Tuning a nanobody against Lex-A

A proline on a short helix, flanked by aromatic side chains of the starting nanobody, marks this site on Lex-A, the repressor of the bacterial SOS response. A strand and neighbouring loops complete the surface. All structures and binding effects here come from computation, not experiment.

Target: MKFIPAVSEASIVKIPLFTERCPAGFPSPAANYTESELDLNEYCIHRRHSTYFVRAIGNSMTDIGLYSGDLMVVDKAEQPRHGDIVIAEIEGEFTVKRLLLTPRPALQAMNPDFPSLYPDPETLQIFGVVTAFIHKTRRAD

Starting nanobody: QVQLVESGGGLVQAGGSLRLSCAASGFRVIDKDIYWYRQAPGKEREWVAAIEPGSDSTEYADSVKGRFTISRDNAKNTVYLQMNSLKPEDTAVYYCYVLEKNSYWGQGTQVTVSA

A model of the two together, with the target as the first chain:
Amino acid sequence: MKFIPAVSEASIVKIPLFTERCPAGFPSPAANYTESELDLNEYCIHRRHSTYFVRAIGNSMTDIGLYSGDLMVVDKAEQPRHGDIVIAEIEGEFTVKRLLLTPRPALQAMNPDFPSLYPDPETLQIFGVVTAFIHKTRRAD
Amino acid sequence: QVQLVESGGGLVQAGGSLRLSCAASGFRVIDKDIYWYRQAPGKEREWVAAIEPGSDSTEYADSVKGRFTISRDNAKNTVYLQMNSLKPEDTAVYYCYVLEKNSYWGQGTQVTVSA
């Protein structure tokens, strides 16, 4: 698994954010556009020095909209909590799952075609918490 | 920096009681799920009990329900396992456990239940 660190210095890139939400269901009339600004790095990255980008492989998390090839934003300094999406290491192998802590530690797949995992606690480590992911709708040419 | 230290184990006759303590440092016991596990000779480590953060919500393995009670004292940063009606099959090393990104175990405390 390749972890790409967030750059240590980045230019501020503020892009307009329309204040009116766009309907995803039935179309609605357009309203007046009012803009604020958003820098995607500020939106996605809480701690730059502990943040890594990781490509997802496989489809065990498709129920939350995470697909193979998506770019995950991972914070290694974040404390994992029950229900977080995490990158976990089990016996030297990495996986992305939902962390369950009750009644005992488990790694839940978010796709019914994949089993949840109940690793031996001695072999379980949490590398980091997935705080966001990006699904690009166009393939690069 | 995370440490867990168990104490309170010993030899007890069947039907007796013991209270185990798990003193924690490096985190607050109110903030984390904390677990008791045990390992009998020649067996895999097995889950015994859990206590959830911020509440008194507890869970138990079927083999100990009604006999064991997990609790915590937030002021002392300590988790307890009250073990009543002990049976010889409860003989094991008892460990407390927390997941703080890495897995952390105490050294364990021996509980021996004689017939």

Residues are numbered sequentially along each chain, not by an antibody scheme. Each variant is made from, and compared with, the best design so far, called the template.

1. Problem: What does Glu100→Phe/Lys101→His in the binder's CDR3 do? Solution: Predicted affinity increases greatly, and this variant becomes the template. Like lysine, His101 hydrogen-bonds to the backbone of target Lys76, but it trades a bond to the Phe127 backbone for one to the Glu78 backbone and adds packing against Ile126. Binder Phe100 only grazes the target, as the glutamate does. Either mutation could supply the gain.

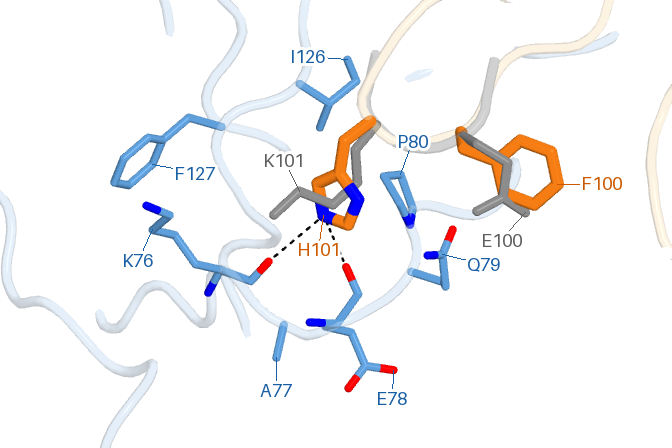
Glu100→Phe/Lys101→His beside target Lys76 to Pro80, Ile126 and Phe127, with old side chains gray, new ones orange and target residues blue. Each close-up shows one of several predicted models, with close polar atoms joined by dashes; the text counts only contacts that most of the models share.

2. Problem: How does Arg28→Thr/Asp33→Val in CDR1 fare? Solution: The variant is predicted to bind better, and both mutations are kept. Binder Asp33 rests against target Leu101, whereas valine lies against Thr102 as well, so a small nonpolar group may suit this spot better than a charge. The gain comes although binder Glu52 loses a hydrogen bond to target Thr102. Position 28 has no lasting contact in either form.

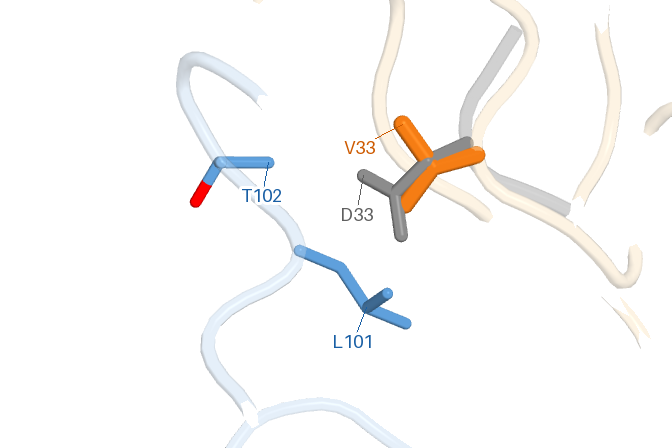
Asp33→Val next to target Leu101 and Thr102.

3. Problem: What follows from His101→Tyr/Ser103→Glu in CDR3? Solution: Predicted binding is weaker. Tyr101 lacks histidine's hydrogen bonds to the target backbone at Lys76 and Glu78, and Glu103 bonds to that backbone at Glu122 and Thr123 instead of Pro121. The nanobody shifts, and CDR1 loses contacts with target Leu101 and Thr102. The longer glutamate may force this move, though the mutations are not tested separately.

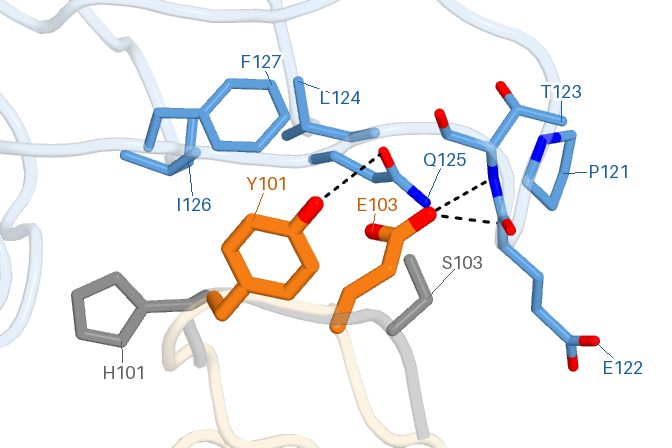
His101→Tyr/Ser103→Glu along target Pro121 to Phe127.

4. Problem: How does CDR3 respond to Phe100→Asp/Ser103→Thr? Solution: Predicted affinity decreases. Position 100 stays at the fringe, while Thr103 gives up serine's hydrogen bond to the backbone of target Pro121 and only brushes the helix. A branched side chain may fit poorly there, or aspartate may be unwelcome near the target's nonpolar Pro80 and Ile126.

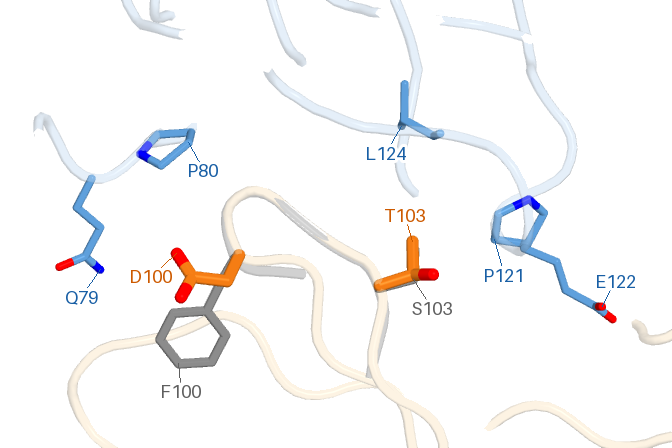
Phe100→Asp/Ser103→Thr with target Gln79, Pro80, Pro121, Glu122 and Leu124.

5. Problem: What is the effect of Tyr97→Trp/Leu99→Phe, earlier in CDR3? Solution: The pair is predicted to diminish binding sharply. Trp97 adds target Pro105 to the Pro121 that tyrosine touches, and Phe99 presses on target Leu124 and Ile126, where leucine makes only light contact with the surface. Meanwhile, binder Tyr35 and His101 lose packing on target Arg104 and Gln79, respectively. Extra bulk in the middle plausibly props the interface apart.

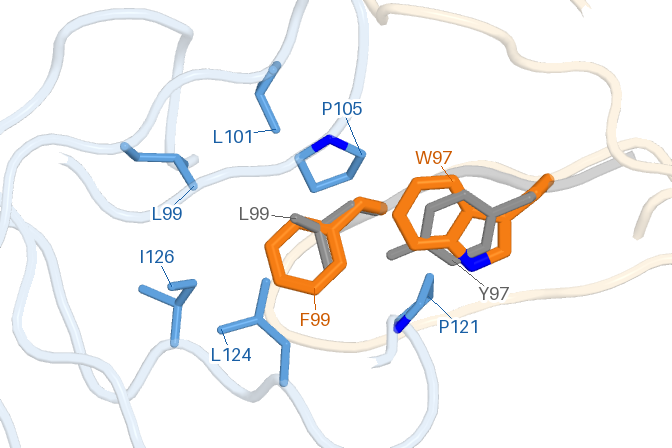
Tyr97→Trp/Leu99→Phe facing target Pro105, Pro121, Leu124 and Ile126.

6. Problem: What happens with Tyr35→Val/Phe100→Tyr, in CDR1 and CDR3? Solution: By the model, this variant is far less likely to bind. In the template, Tyr35 lies against target Leu101, Arg104 and Pro105 and hydrogen-bonds to the Leu101 backbone, while binder Phe100 is peripheral. The variant cannot be placed reliably, so its contacts are unknown. Losing the reach of Tyr35 is a likely but unproven cause.

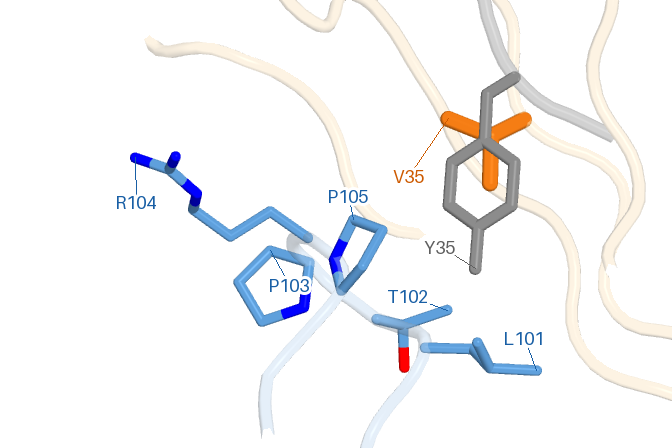
Tyr35→Val by target Leu101 to Pro105.

7. Problem: What about Tyr35→Phe/Glu52→Ala, in CDR1 and CDR2? Solution: The design is predicted to bind worse. Phe35 preserves the ring's packing but has no hydroxyl to bond with the backbone of target Leu101. Ala52 scarcely reaches target Thr102, which the glutamate leans on. Either loss could account for the decline.

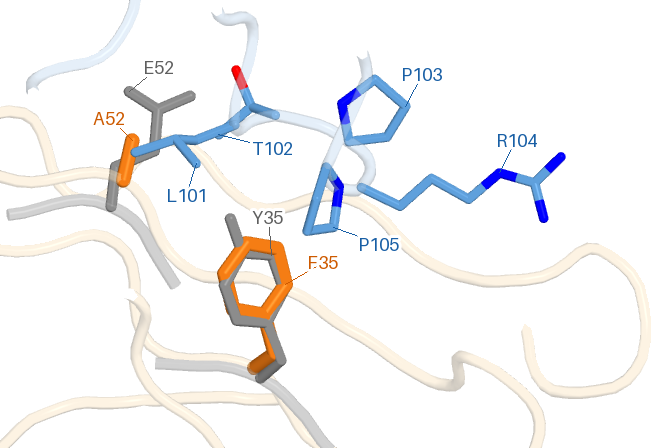
Tyr35→Phe/Glu52→Ala around target Leu101 to Pro105.

8. Problem: Where does Glu59→Asp/Ser103→Gly, in CDR2 and CDR3, lead? Solution: Predicted affinity is essentially unchanged, and the template stays. The shorter Asp59 still meets target Pro103. Binder Gly103 loses serine's hydrogen bond to the backbone of target Pro121, which suggests that being small matters more at this position than making that bond.

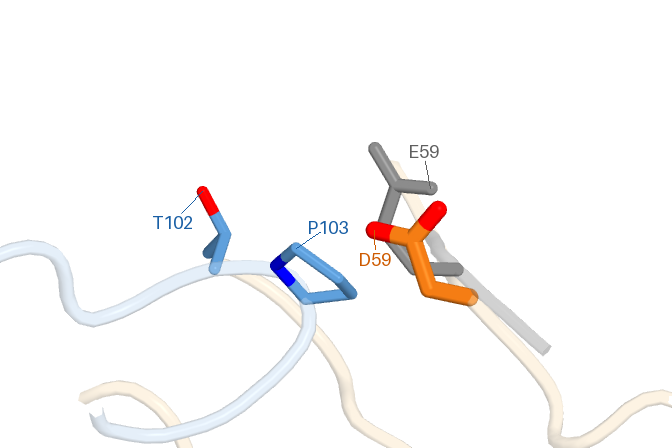
Glu59→Asp near target Thr102 and Pro103.

9. Problem: How does Ala50→Phe/Ser103→Val, in the same two loops, compare? Solution: Predicted binding is much weaker. Phe50 reaches target Thr102 and Pro103, where alanine hardly makes contact, and binder Val103 exchanges serine's hydrogen bond for packing on target Pro121 and Glu122. However, binder Tyr35 loses packing on target Leu101 and Arg104, and framework Trp47 loses its bond to the backbone of target Pro103. The added bulk seems to displace established contacts.

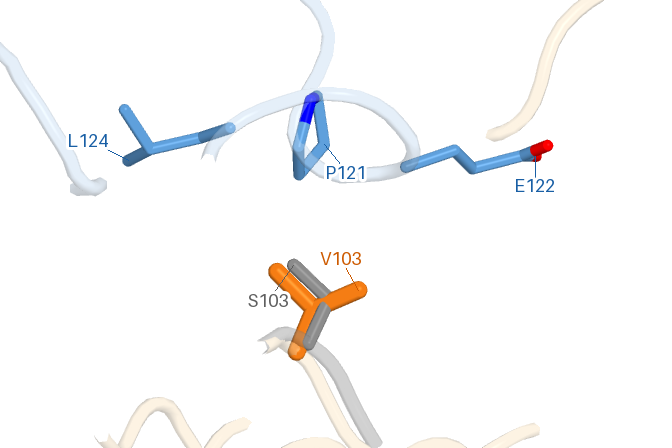
Ser103→Val with target Pro121, Glu122 and Leu124.

10. Problem: What comes of Phe100→Arg/His101→Phe in CDR3? Solution: The model makes this variant less likely to bind. Arg100 remains as marginal as phenylalanine. Phe101 spreads along target Lys76 to Pro80 and retains the main-chain bond to Ile126, but its ring cannot make histidine's hydrogen bonds. Wider packing apparently fails to replace them, although the arginine may also contribute.

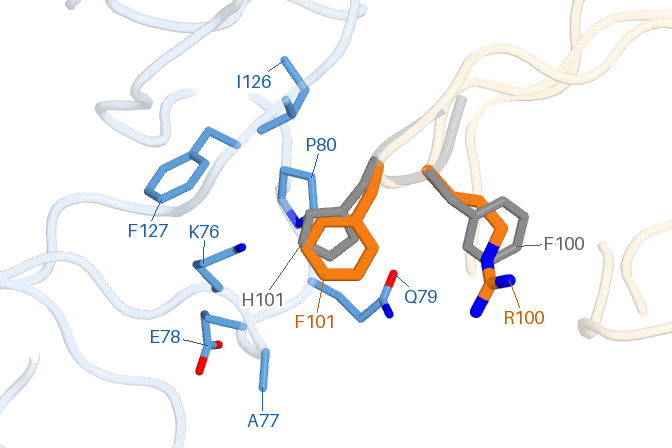
Phe100→Arg/His101→Phe beside target Lys76 to Pro80, Ile126 and Phe127.

11. Problem: What does Ala50→Leu/Phe100→Gly, in CDR2 and CDR3, bring? Solution: Predicted affinity decreases steeply. Unlike alanine, Leu50 sits firmly against target Thr102 and Pro103, yet binder Val33, Tyr35 and Tyr37 lose packing on target Thr102, Arg104 and Pro121, respectively. This echoes the Phe50 variant and suggests crowding. Gly100, still barely in contact, may also make CDR3 too flexible.

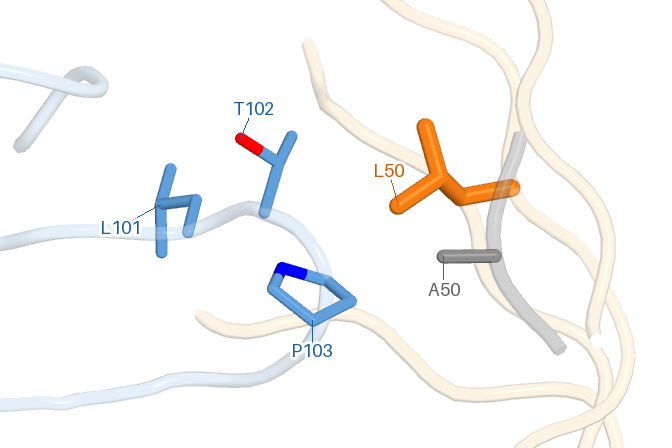
Ala50→Leu next to target Leu101, Thr102 and Pro103.

12. Problem: How does Pro53→Ala/His101→Leu, again in CDR2 and CDR3, turn out? Solution: It is predicted to bind worse. Binder Leu101 keeps contact with target Pro80 and Ile126 but, like phenylalanine, offers no hydrogen bond to the backbone of Lys76 or Glu78. That is the likelier cause, since position 53 has no stable target contact, though removing a proline could alter CDR2.

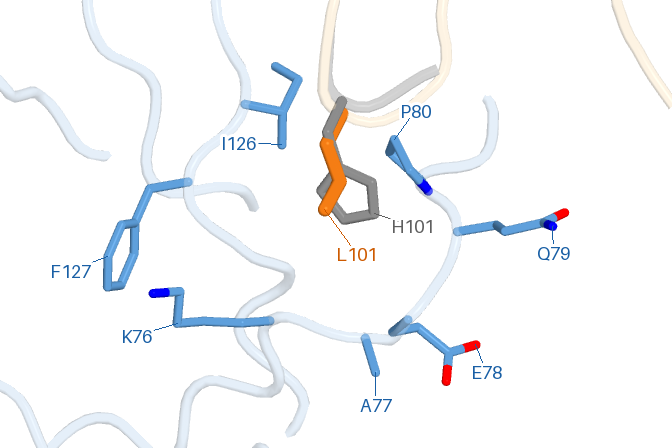
His101→Leu among target Lys76 to Pro80, Ile126 and Phe127.

13. Problem: What results from Tyr97→Val/Asn102→Arg in CDR3? Solution: The pair is predicted to boost binding and enters the template. Both positions give up direct contact: Val97 only skims target Pro121, on which tyrosine rests, and Arg102 lacks asparagine's hydrogen bond to target Gln125. Elsewhere, binder Leu99 settles onto target Pro105 and Leu124, and framework Arg45 gains a salt bridge to target Asp120. A smaller residue 97 may let the surfaces seat more closely, but neither mutation is tested alone.

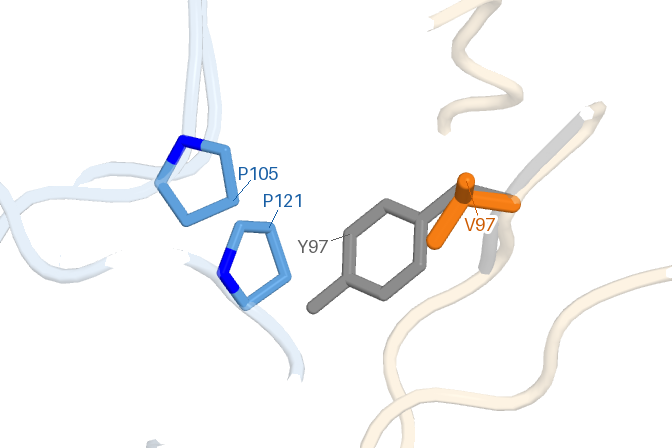
Tyr97→Val facing target Pro105 and Pro121.

14. Problem: What does His101→Tyr/Arg102→Thr do to this template's CDR3? Solution: Predicted binding holds about level, so neither mutation is adopted. This time Tyr101 preserves histidine's bonds to the target backbone at Lys76 and Glu78 and adds one at Ala77. Binder Thr102 touches target Gln125, whereas arginine only grazes Leu124. Tyrosine thus appears acceptable when its hydroxyl can reach the loop, which it does not in variant 3.

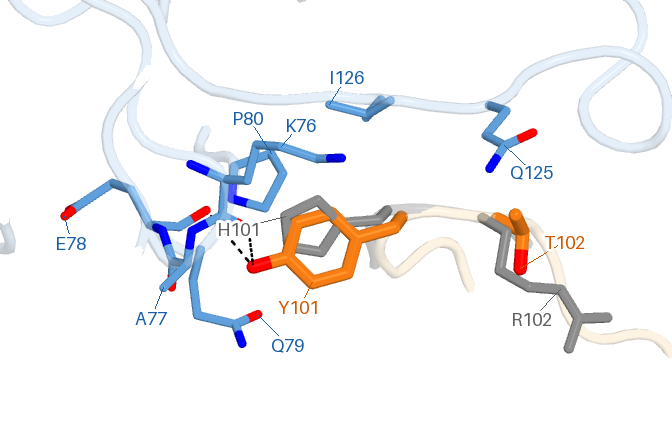
His101→Tyr/Arg102→Thr with target Lys76 to Pro80, Gln125 and Ile126.

15. Problem: How does Leu99→Trp/Phe100→Gln in CDR3 perform? Solution: The variant is predicted to bind far worse. Trp99 extends leucine's contacts with target Pro105 and Leu124 to include Leu101 and Ile126, but binder Arg45 loses its salt bridge to target Asp120. Position 100 stays peripheral. As with Phe99, a large central ring probably prevents close seating.

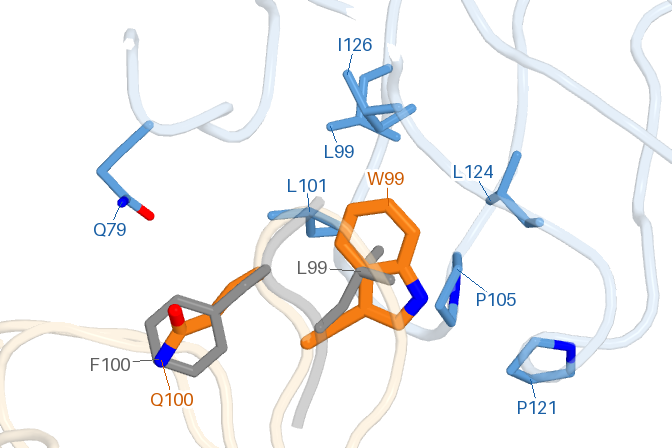
Leu99→Trp/Phe100→Gln near target Gln79, Leu101, Pro105, Leu124 and Ile126.

The best design overall is variant 13, which is predicted to bind far better than the starting nanobody. It carries Arg28→Thr/Asp33→Val/Tyr97→Val/Glu100→Phe/Lys101→His/Asn102→Arg.

Final nanobody: QVQLVESGGGLVQAGGSLRLSCAASGFTVIDKVIYWYRQAPGKEREWVAAIEPGSDSTEYADSVKGRFTISRDNAKNTVYLQMNSLKPEDTAVYYCVVLFHRSYWGQGTQVTVSA

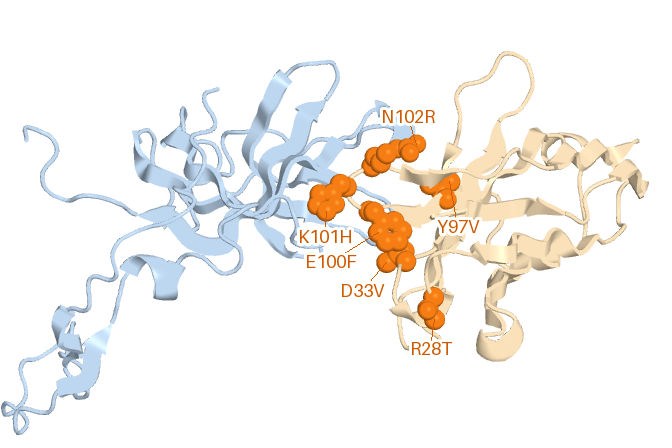
The final complex, with the target pale blue, the binder pale orange and side chains that differ from the start as orange spheres.

Because the mutations come in pairs, preferences at single positions are inferences. The predictions favor rings that both pack and hydrogen-bond to the target's exposed backbone. Binder position 101 suits histidine, or tyrosine in a compatible setting, against the loop from Lys76 to Pro80. Binder Tyr35 plays the same role at the target loop from Leu101 to Pro105, supported by the nanobody's nonpolar Val33 and by Trp47. At the target helix, framework Tyr37 and Trp105 cover Pro121, while framework Arg45 pairs with target Asp120 and Glu122.

Between these anchors, the predictions favor modest side chains on the binder: alanine at 50, valine at 97, leucine at 99, and serine or glycine at 103. Phe100 is worth retaining, since every variant replacing it has weaker predicted binding, although its faint contacts do not explain why. The changes to avoid are added bulk at 50 or 99, longer or branched residues at 103, and side chains unable to hydrogen-bond at 35 or 101.